Interviewer: The target is petrobactin biosynthesis protein AsbD, from Bacillales.

Target sequence: MSRAEIMNIIYNILKNQIELSTITSFHEDARLNEDLYMDSVMILELILYLELNLGIDVPDEALIPTDFSTIGKLADFIERQQKQPLAEGLND

Starting nanobody, numbered sequentially along the chain: ELQLVESGGGLVQAGGSLTVSCAASGRPISNNAMGWSRQAPGKERELVAGILDDGFALYADSVKGRFTISRDNAKNTLYLQMNSLKPEDTAMYYCAATREGRIDFWALSAYDYWGQGTQVTVSG

Computed backbone of the complex, before any changes:
């Protein structure tokens, strides 16, 4: 799954499932708490929807606050959790 | 019916810049997700950039940081600003639109309306 696909999924969950009022501030560097005003409950909801949509399992010990500080870091985390190797070093 | 016509393609040297445009007619694009795709000779078509009606934009990794998609709903027009062009950016560039209200726009299958394409050739 490409990073752009992951970003589209995160955006759709925040807009349609969580109905985030700050969705217009969504971007890769946006901080979940400070910029999008998500509290810990909303962040956990996002993670649960991601698990459901992506078929991944995020154990409690993997919930490191710095990994979920921004949208981009959340996307990085999801890329690491995929069950297939990342396509690193693509020639495009 | 929504119709899309690309323009602004051409020959440009590596490291150069070019803006391609897509004029929409028949209906406003204000509620459509819009995108640019490209197809190089012998390659599969790929999404390059996409933008929602609210301005949320996504890019292929190969162009991130170099290309910028934008829309002007008042002019019914989509743009792609291409900077730091490389020979591998040589392709036919296609404008595309989803049906109204779609927000799952990062898949070629999401696009129902397509233009005829404009050729971008990067030399050197």
């Amino acid at each position: 799954m490409s990073r752009a696909e992951i970003m589209n999924i995160i955006y759709n969950i925040l807009k349609n499932q969580i109905e985030l009022s700050t969705i217009t501030s969504f971007h890769e560097d946006a901080r979940l708490n400070e910029d999008l005003y998500m509290d810990s409950v909303m962040i956990l909801e996002l993670i649960l929807y991601l698990e459901l949509n992506l078929g991944i399992d995020v154990p409690d010990e993997a919930l490191i606050p710095t990994d979920f500080s921004t949208i981009g870091k959340l996307a990085d985390f999801i890329e690491r959790q995929q069950k297939q190797p990342l396509a690193e070093g693509l020639n495009d | 019916e929504l119709q899309l016509v690309e323009s602004g393609g051409g020959l440009v040297q590596a490291g150069g810049s070019l803006t391609v445009s897509c004029a929409a007619s028949g209906r406003p694009i204000s509620n459509n997700a819009m995108g640019w795709s490209r197809q190089a000779p012998g390659k599969e078509r790929e999404l390059v950039a996409g933008i929602l009606d609210d301005g949320f934009a996504l890019y292929a990794d190969s162009v991130k940081g170099r290309f910028t998609i934008s829309r002007d709903n008042a002019k019914n027009t989509l743009y792609l600003q291409m900077n730091s062009l490389k020979p591998e950016d040589t392709a036919m560039y296609y404008c595309a639109a989803t049906r109204e209200g779609r927000i799952d726009f990062w898949a070629l299958s999401a696009y129902d309306y397509w233009g005829q394409g404009t050729q971008v050739t990067v030399s050197g």

Designer: All structures and binding outcomes here are predictions, with no experimental measurements behind them.

Interviewer: What does p.Ile103Lys, in the binder's CDR3, do?

Designer: It is predicted to impair binding. Ile103 rests against target Asn12 and hydrogen-bonds through its backbone to target Asn8. With lysine the binder has no reliable placement, so the contacts cannot say why. The starting design remains the parent.

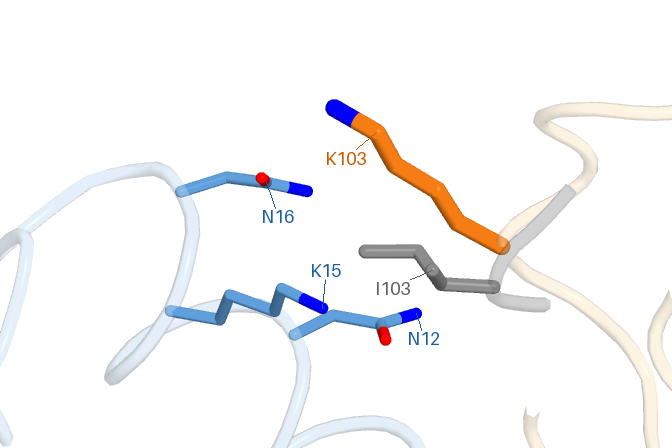
The p.Ile103Lys variant is overlaid on the parent's pose, with the old side chain gray, the new one orange, and target Asn12, Lys15 and Asn16 blue. Here and below, any dashes link polar atoms that lie close in one sampled model; a bond that most other predictions lack is treated as absent in the text.

Interviewer: And p.Trp106Gly, in the same loop?

Designer: Predicted affinity decreases sharply. Trp106 lies against Ala4, Glu5 and Asn8 of the target helix, with a backbone hydrogen bond to Asn8. Glycine yields no convincing complex, probably because it removes a broad packing surface and loosens the loop.

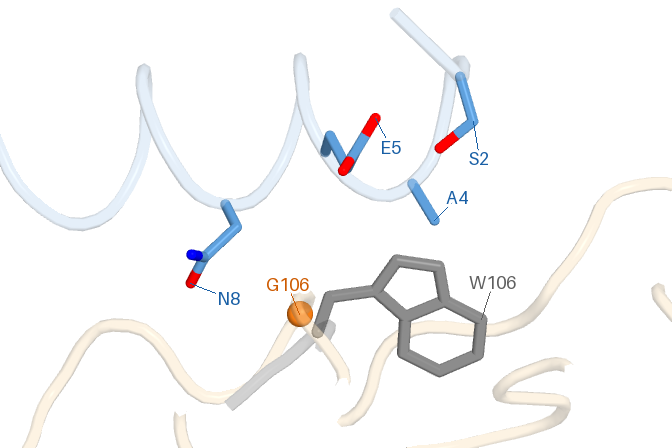
Mutation p.Trp106Gly is shown beside target Ser2, Ala4, Glu5 and Asn8.

Interviewer: How does p.Asp104His fare?

Designer: It is predicted to be harmless, but no better, so the parent stays. Asp104 in CDR3 only grazes target Asn8 and Asn12. Histidine forms a hydrogen bond to Asn12, which apparently adds little.

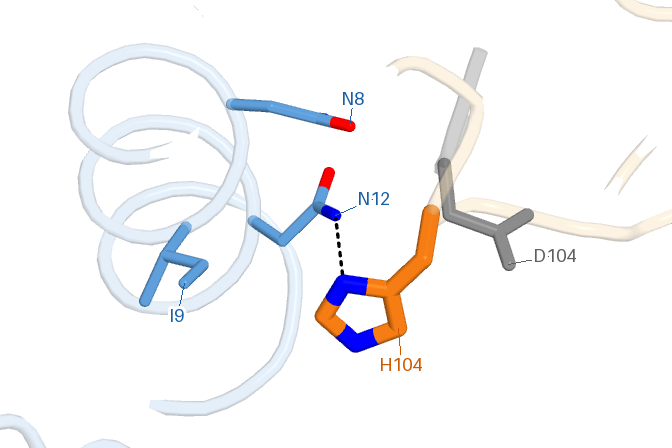
Target Asn8, Ile9 and Asn12 are drawn around p.Asp104His.

Interviewer: What about p.Gly101Pro/p.Trp106Gly/p.Tyr111Asp, all in CDR3?

Designer: This variant underperforms badly in silico, with no dependable pose. Neither Gly101 nor Tyr111 touches the target steadily in the parent. Losing Trp106 could suffice, given its effect alone, though the other mutations may also disturb the loop.

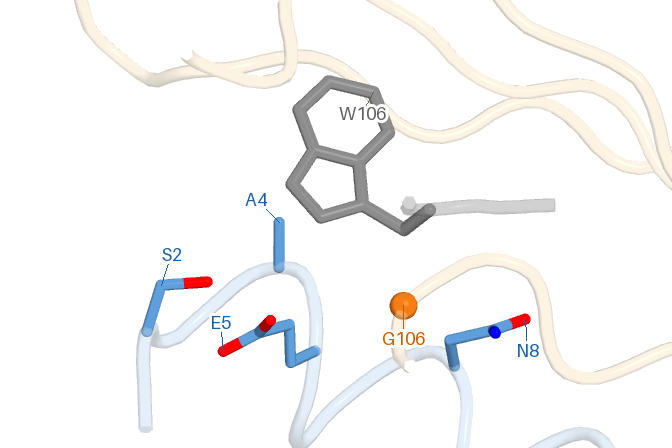
The p.Trp106Gly site appears with target Ser2, Ala4, Glu5 and Asn8.

Interviewer: What happens with p.Ile103Tyr?

Designer: Predicted affinity increases, and this becomes the parent. Tyrosine keeps the backbone bond to target Asn8 and trades packing on Asn12 for Tyr11 and Lys15, further along the helix. Its ring plausibly suits an aromatic neighbour and lysine's hydrocarbon stem. The gain comes although binder Asp54 loses its salt bridge to target Lys15.

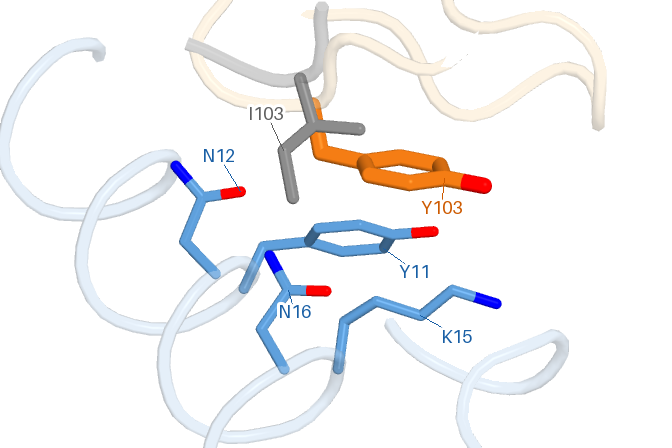
Mutation p.Ile103Tyr is shown with target Tyr11, Asn12, Lys15 and Asn16.

Interviewer: And p.Asp104His on this parent?

Designer: Predicted affinity is essentially unchanged, and the mutation is not kept. Either side chain merely brushes target Asn8 and Asn12. Binder Asp54 regains its salt bridge while Tyr103 loses its packing on target Tyr11 and Lys15, changes that may cancel.

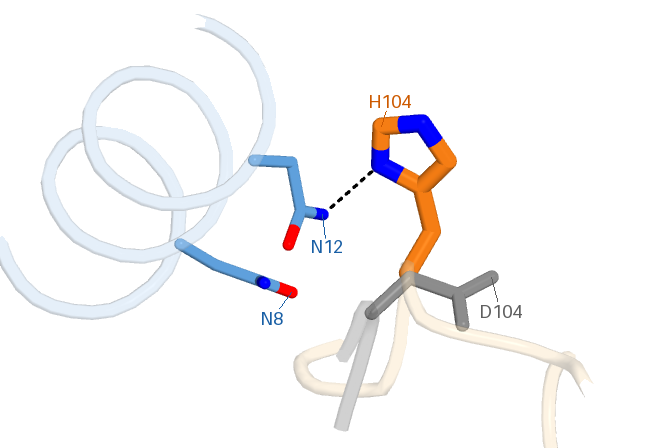
Target Asn8 and Asn12 appear beside p.Asp104His.

Interviewer: In CDR2, what does p.Asp54Leu do?

Designer: It is predicted to be very harmful. Asp54 hydrogen-bonds to target Tyr11, and with leucine the binder finds no settled position. Leucine's side chain cannot accept a hydrogen bond, which suggests that this site needs a polar partner.

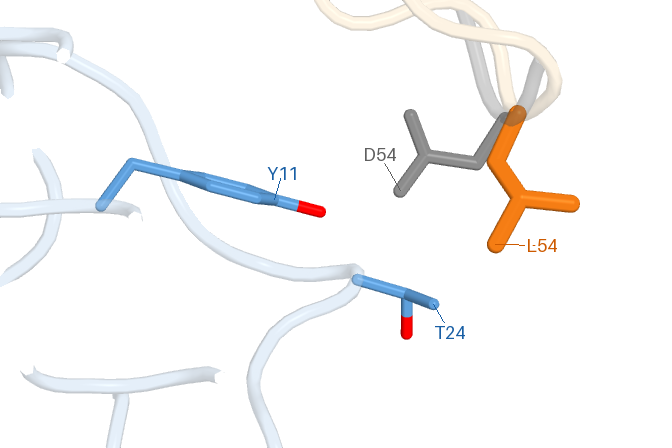
The p.Asp54Leu variant is overlaid on the parent's pose near target Tyr11 and Thr24.

Interviewer: How about p.Tyr103Lys/p.Asp104His/p.Ala107Pro?

Designer: The combination is predicted to boost binding and becomes the parent. Lys103 gives up the tyrosine's packing, but its backbone bonds to target Asn12 as well as Asn8. His104 also hydrogen-bonds to Asn12, and Pro107 meets target Glu5, where alanine has no lasting contact. Binder Asp54 recovers its salt bridge to Lys15, while Trp106 gains a hydrogen bond to target Ser2 and stops packing on Asn8.

Lysine at 103 is predicted to be harmful in the starting design, and histidine at 104 neutral alone, so context seems to matter. Proline may stiffen CDR3 into a shape that fits the helix, but no variant isolates its contribution.

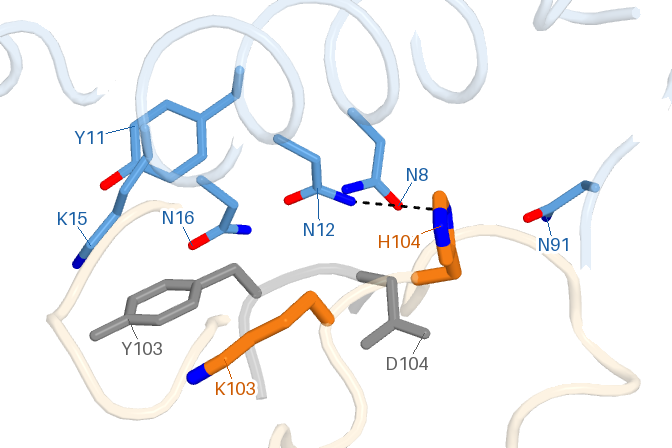
Mutations p.Tyr103Lys/p.Asp104His are shown with target residues including Asn8, Tyr11, Asn12 and Lys15.

Interviewer: What comes of p.Lys103Leu/p.Trp106Gly/p.Pro107Ala?

Designer: A large decrease in predicted affinity. In the parent these residues engage the target from Ser2 to Asn12, and the variant has no credible binding pose. Removing tryptophan is a likely cause, although the three effects cannot be separated.

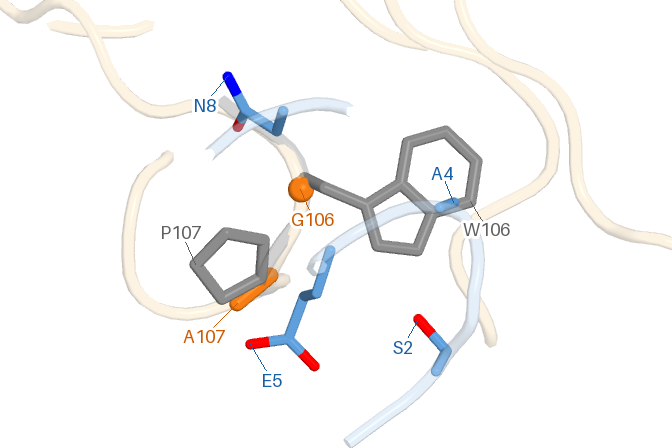
Mutations p.Trp106Gly/p.Pro107Ala are overlaid on the parent's pose by target Ser2, Ala4, Glu5 and Asn8.

Interviewer: And p.Phe56Gln/p.Leu58Pro/p.His104Trp?

Designer: Together they are predicted to diminish binding greatly. In CDR2, Phe56 sits against target Tyr11 and Phe26, and Leu58 against Ala4, Met7 and Asn8. Glutamine removes an aromatic ring, proline may distort the backbone, and tryptophan may not preserve the bond from His104 to target Asn12. With no reliable pose, any of them could be responsible.

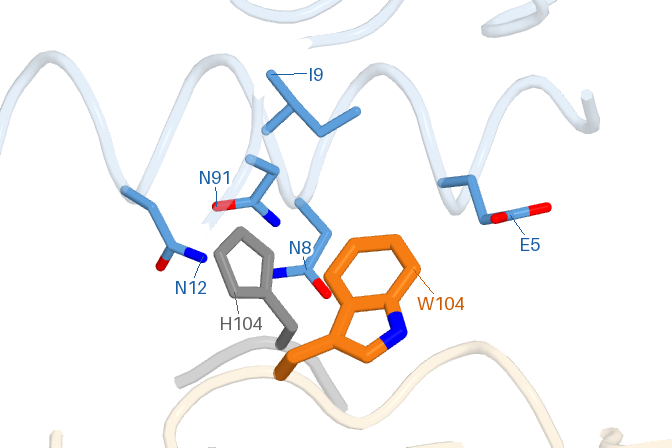
The p.His104Trp site is overlaid on the parent's pose with target Glu5, Asn8, Ile9, Asn12 and Asn91.

Interviewer: What does p.Asp54Leu do in the current parent?

Designer: Again it is predicted to impair binding severely. Here Asp54 has both the hydrogen bond to target Tyr11 and the salt bridge to Lys15. Leucine can supply neither, and no clear complex emerges. Since it also fares badly in a parent lacking the bridge, the hydrogen bond probably matters in itself.

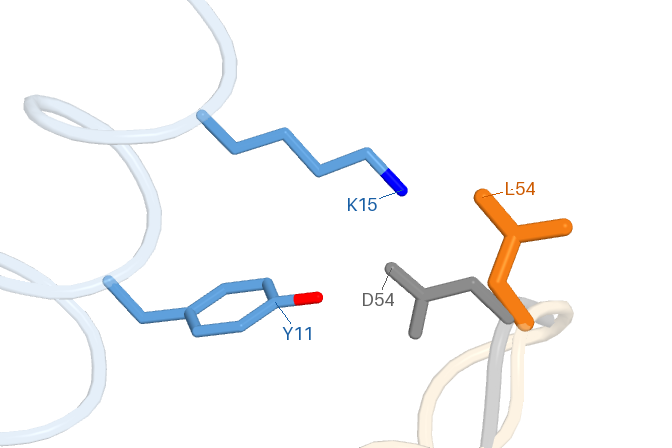
The p.Asp54Leu variant is overlaid on the parent's pose beside target Tyr11 and Lys15.

Interviewer: How does p.His104Asn compare?

Designer: It performs about level with the parent in silico, and histidine stays. Asparagine preserves the hydrogen bond to target Asn12, so the ring seems dispensable. Binder Pro107 loses its packing on target Glu5, apparently at little cost.

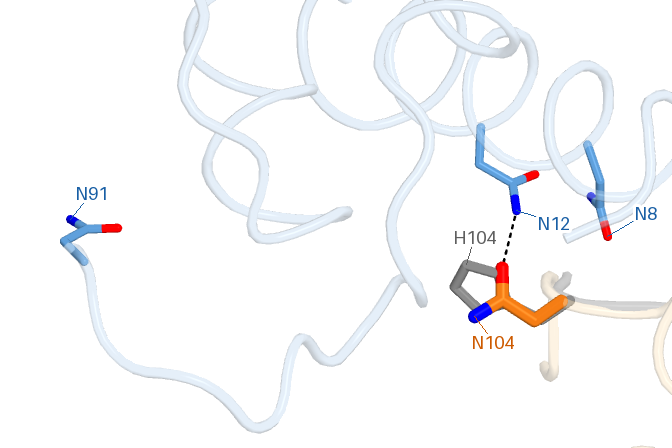
Mutation p.His104Asn appears with target Asn8, Asn12 and Asn91.

Interviewer: What about p.Trp106Phe?

Designer: Predicted affinity decreases. Phenylalanine still covers target Ala4 and Glu5 and keeps the backbone bond to Asn8, but it lacks tryptophan's ring NH, and the hydrogen bond to Ser2 disappears. That loss or the smaller ring may explain the result, despite new packing of binder His104 on target Ile9.

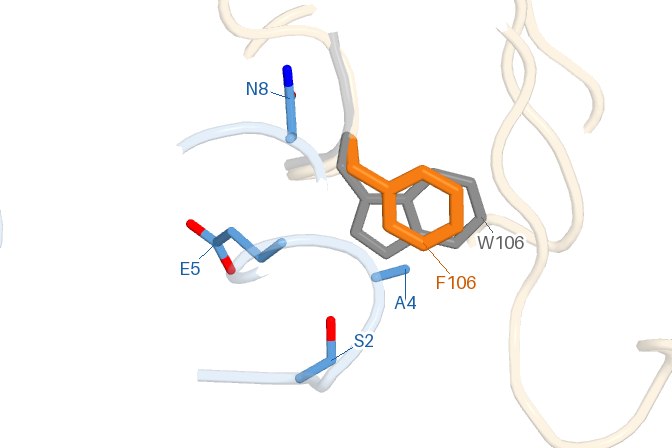
Target Ser2, Ala4, Glu5 and Asn8 are drawn around p.Trp106Phe.

Interviewer: And p.Trp106Met?

Designer: This variant underperforms by a wide margin in silico. Tryptophan's contacts with target Ser2, Ala4, Glu5 and Asn8 give way to an uncertain placement. Methionine is hydrophobic but flexible, so comparison with phenylalanine and glycine suggests that this surface favors a flat aromatic ring.

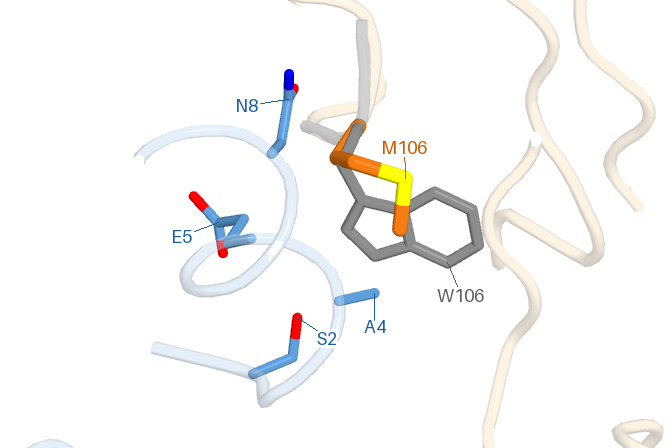
The p.Trp106Met variant is overlaid on the parent's pose near target Ser2, Ala4, Glu5 and Asn8.

Interviewer: What is the effect of p.Leu58Tyr in CDR2?

Designer: It is predicted to be strongly harmful. Tyrosine retains leucine's packing on target Ala4 and Met7 but loses Asn8, and binder Trp106 loses its hydrogen bonds to Ser2 and Asn8. The bulkier ring may shift the binder against the helix. Framework Lys64 is no longer close to the like-charged target Arg3, but that does not compensate.

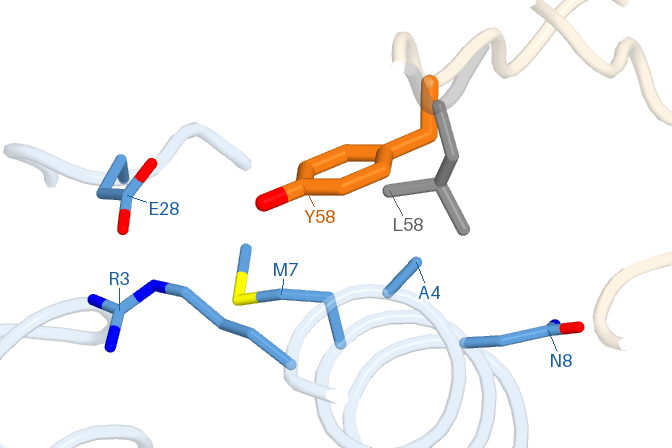
Mutation p.Leu58Tyr is shown with target Arg3, Ala4, Met7, Asn8 and Glu28.

Interviewer: How does p.Arg102Val in CDR3 fare?

Designer: It is predicted to improve binding and is carried forward. Neither residue contacts the target steadily, though binder His104 now packs against target Ile9. Branched valine might restrain the loop, but direct contacts do not explain the gain.

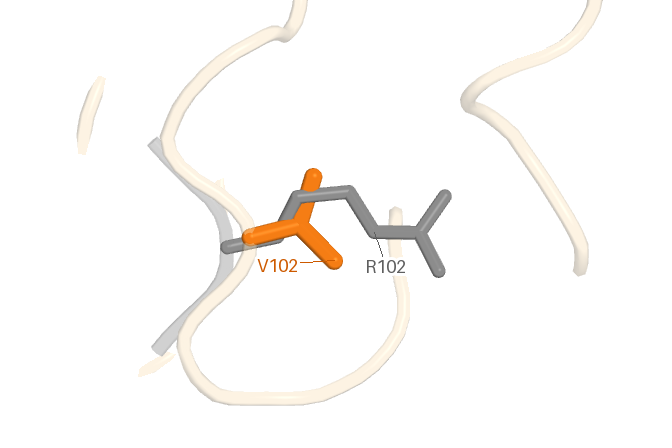
Mutation p.Arg102Val is shown with no target residue near enough to draw.

Interviewer: And p.Ala33Asn/p.Lys103Glu/p.Leu108Ala?

Designer: Predicted affinity decreases steeply, so the parent stays. Glu103 touches and hydrogen-bonds to target Asn16 in place of the backbone bonds to Asn8 and Asn12, and His104 loses target Ile9. This suggests a displaced loop. Binder positions 33 in CDR1 and 108 in CDR3 have no stable target contact before or after, but could affect loop shape, so glutamate cannot be singled out.

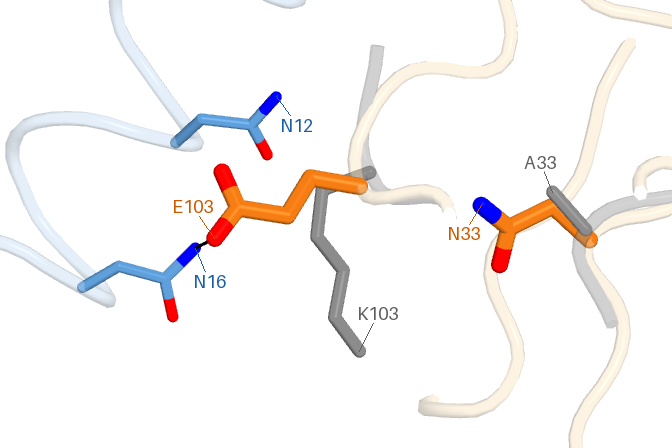
Mutations p.Lys103Glu/p.Ala33Asn appear with target Asn12 and Asn16.

Interviewer: Which design ranks highest overall?

Designer: The one carrying p.Arg102Val/p.Ile103Lys/p.Asp104His/p.Ala107Pro, which far outperforms the start in silico. Its interface is predicted with confidence, and in this model His104 packs against target Glu5 and Ile9, with its hydrogen bond going to Glu5 rather than Asn12.

Its sequence: ELQLVESGGGLVQAGGSLTVSCAASGRPISNNAMGWSRQAPGKERELVAGILDDGFALYADSVKGRFTISRDNAKNTLYLQMNSLKPEDTAMYYCAATREGVKHFWPLSAYDYWGQGTQVTVSG

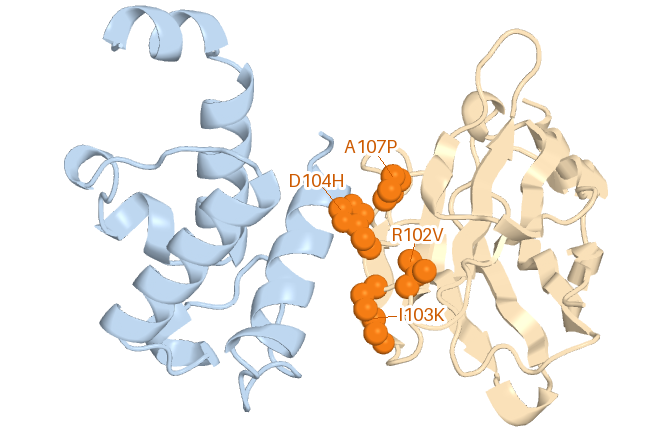
The whole complex shows the target in pale blue and the binder in pale orange, with side chains that differ from the start as orange spheres.

Interviewer: What does this target want from a binder?

Designer: The predictions favor CDR2 and CDR3 jointly covering the target helix from Ala4 to Lys15. In CDR2, that means aspartate at 54 for target Tyr11 and Lys15, hydrophobic Leu52 and Phe56 around Tyr11, and a leucine-sized side chain at 58 against Met7 and Asn8.

In CDR3, they favor a shape that presents the backbone of 103, 105 and 106 to target Asn8, with tryptophan at 106 covering Ala4 and Glu5 and bonding to Ser2. Valine is preferred to arginine at 102, and 104 accepts several polar residues. Position 103 depends on context: tyrosine is favored alone, lysine only alongside His104 and Pro107. The predictions argue against leucine at 54, a bulky ring at 58, and smaller replacements for Trp106, especially nonaromatic ones.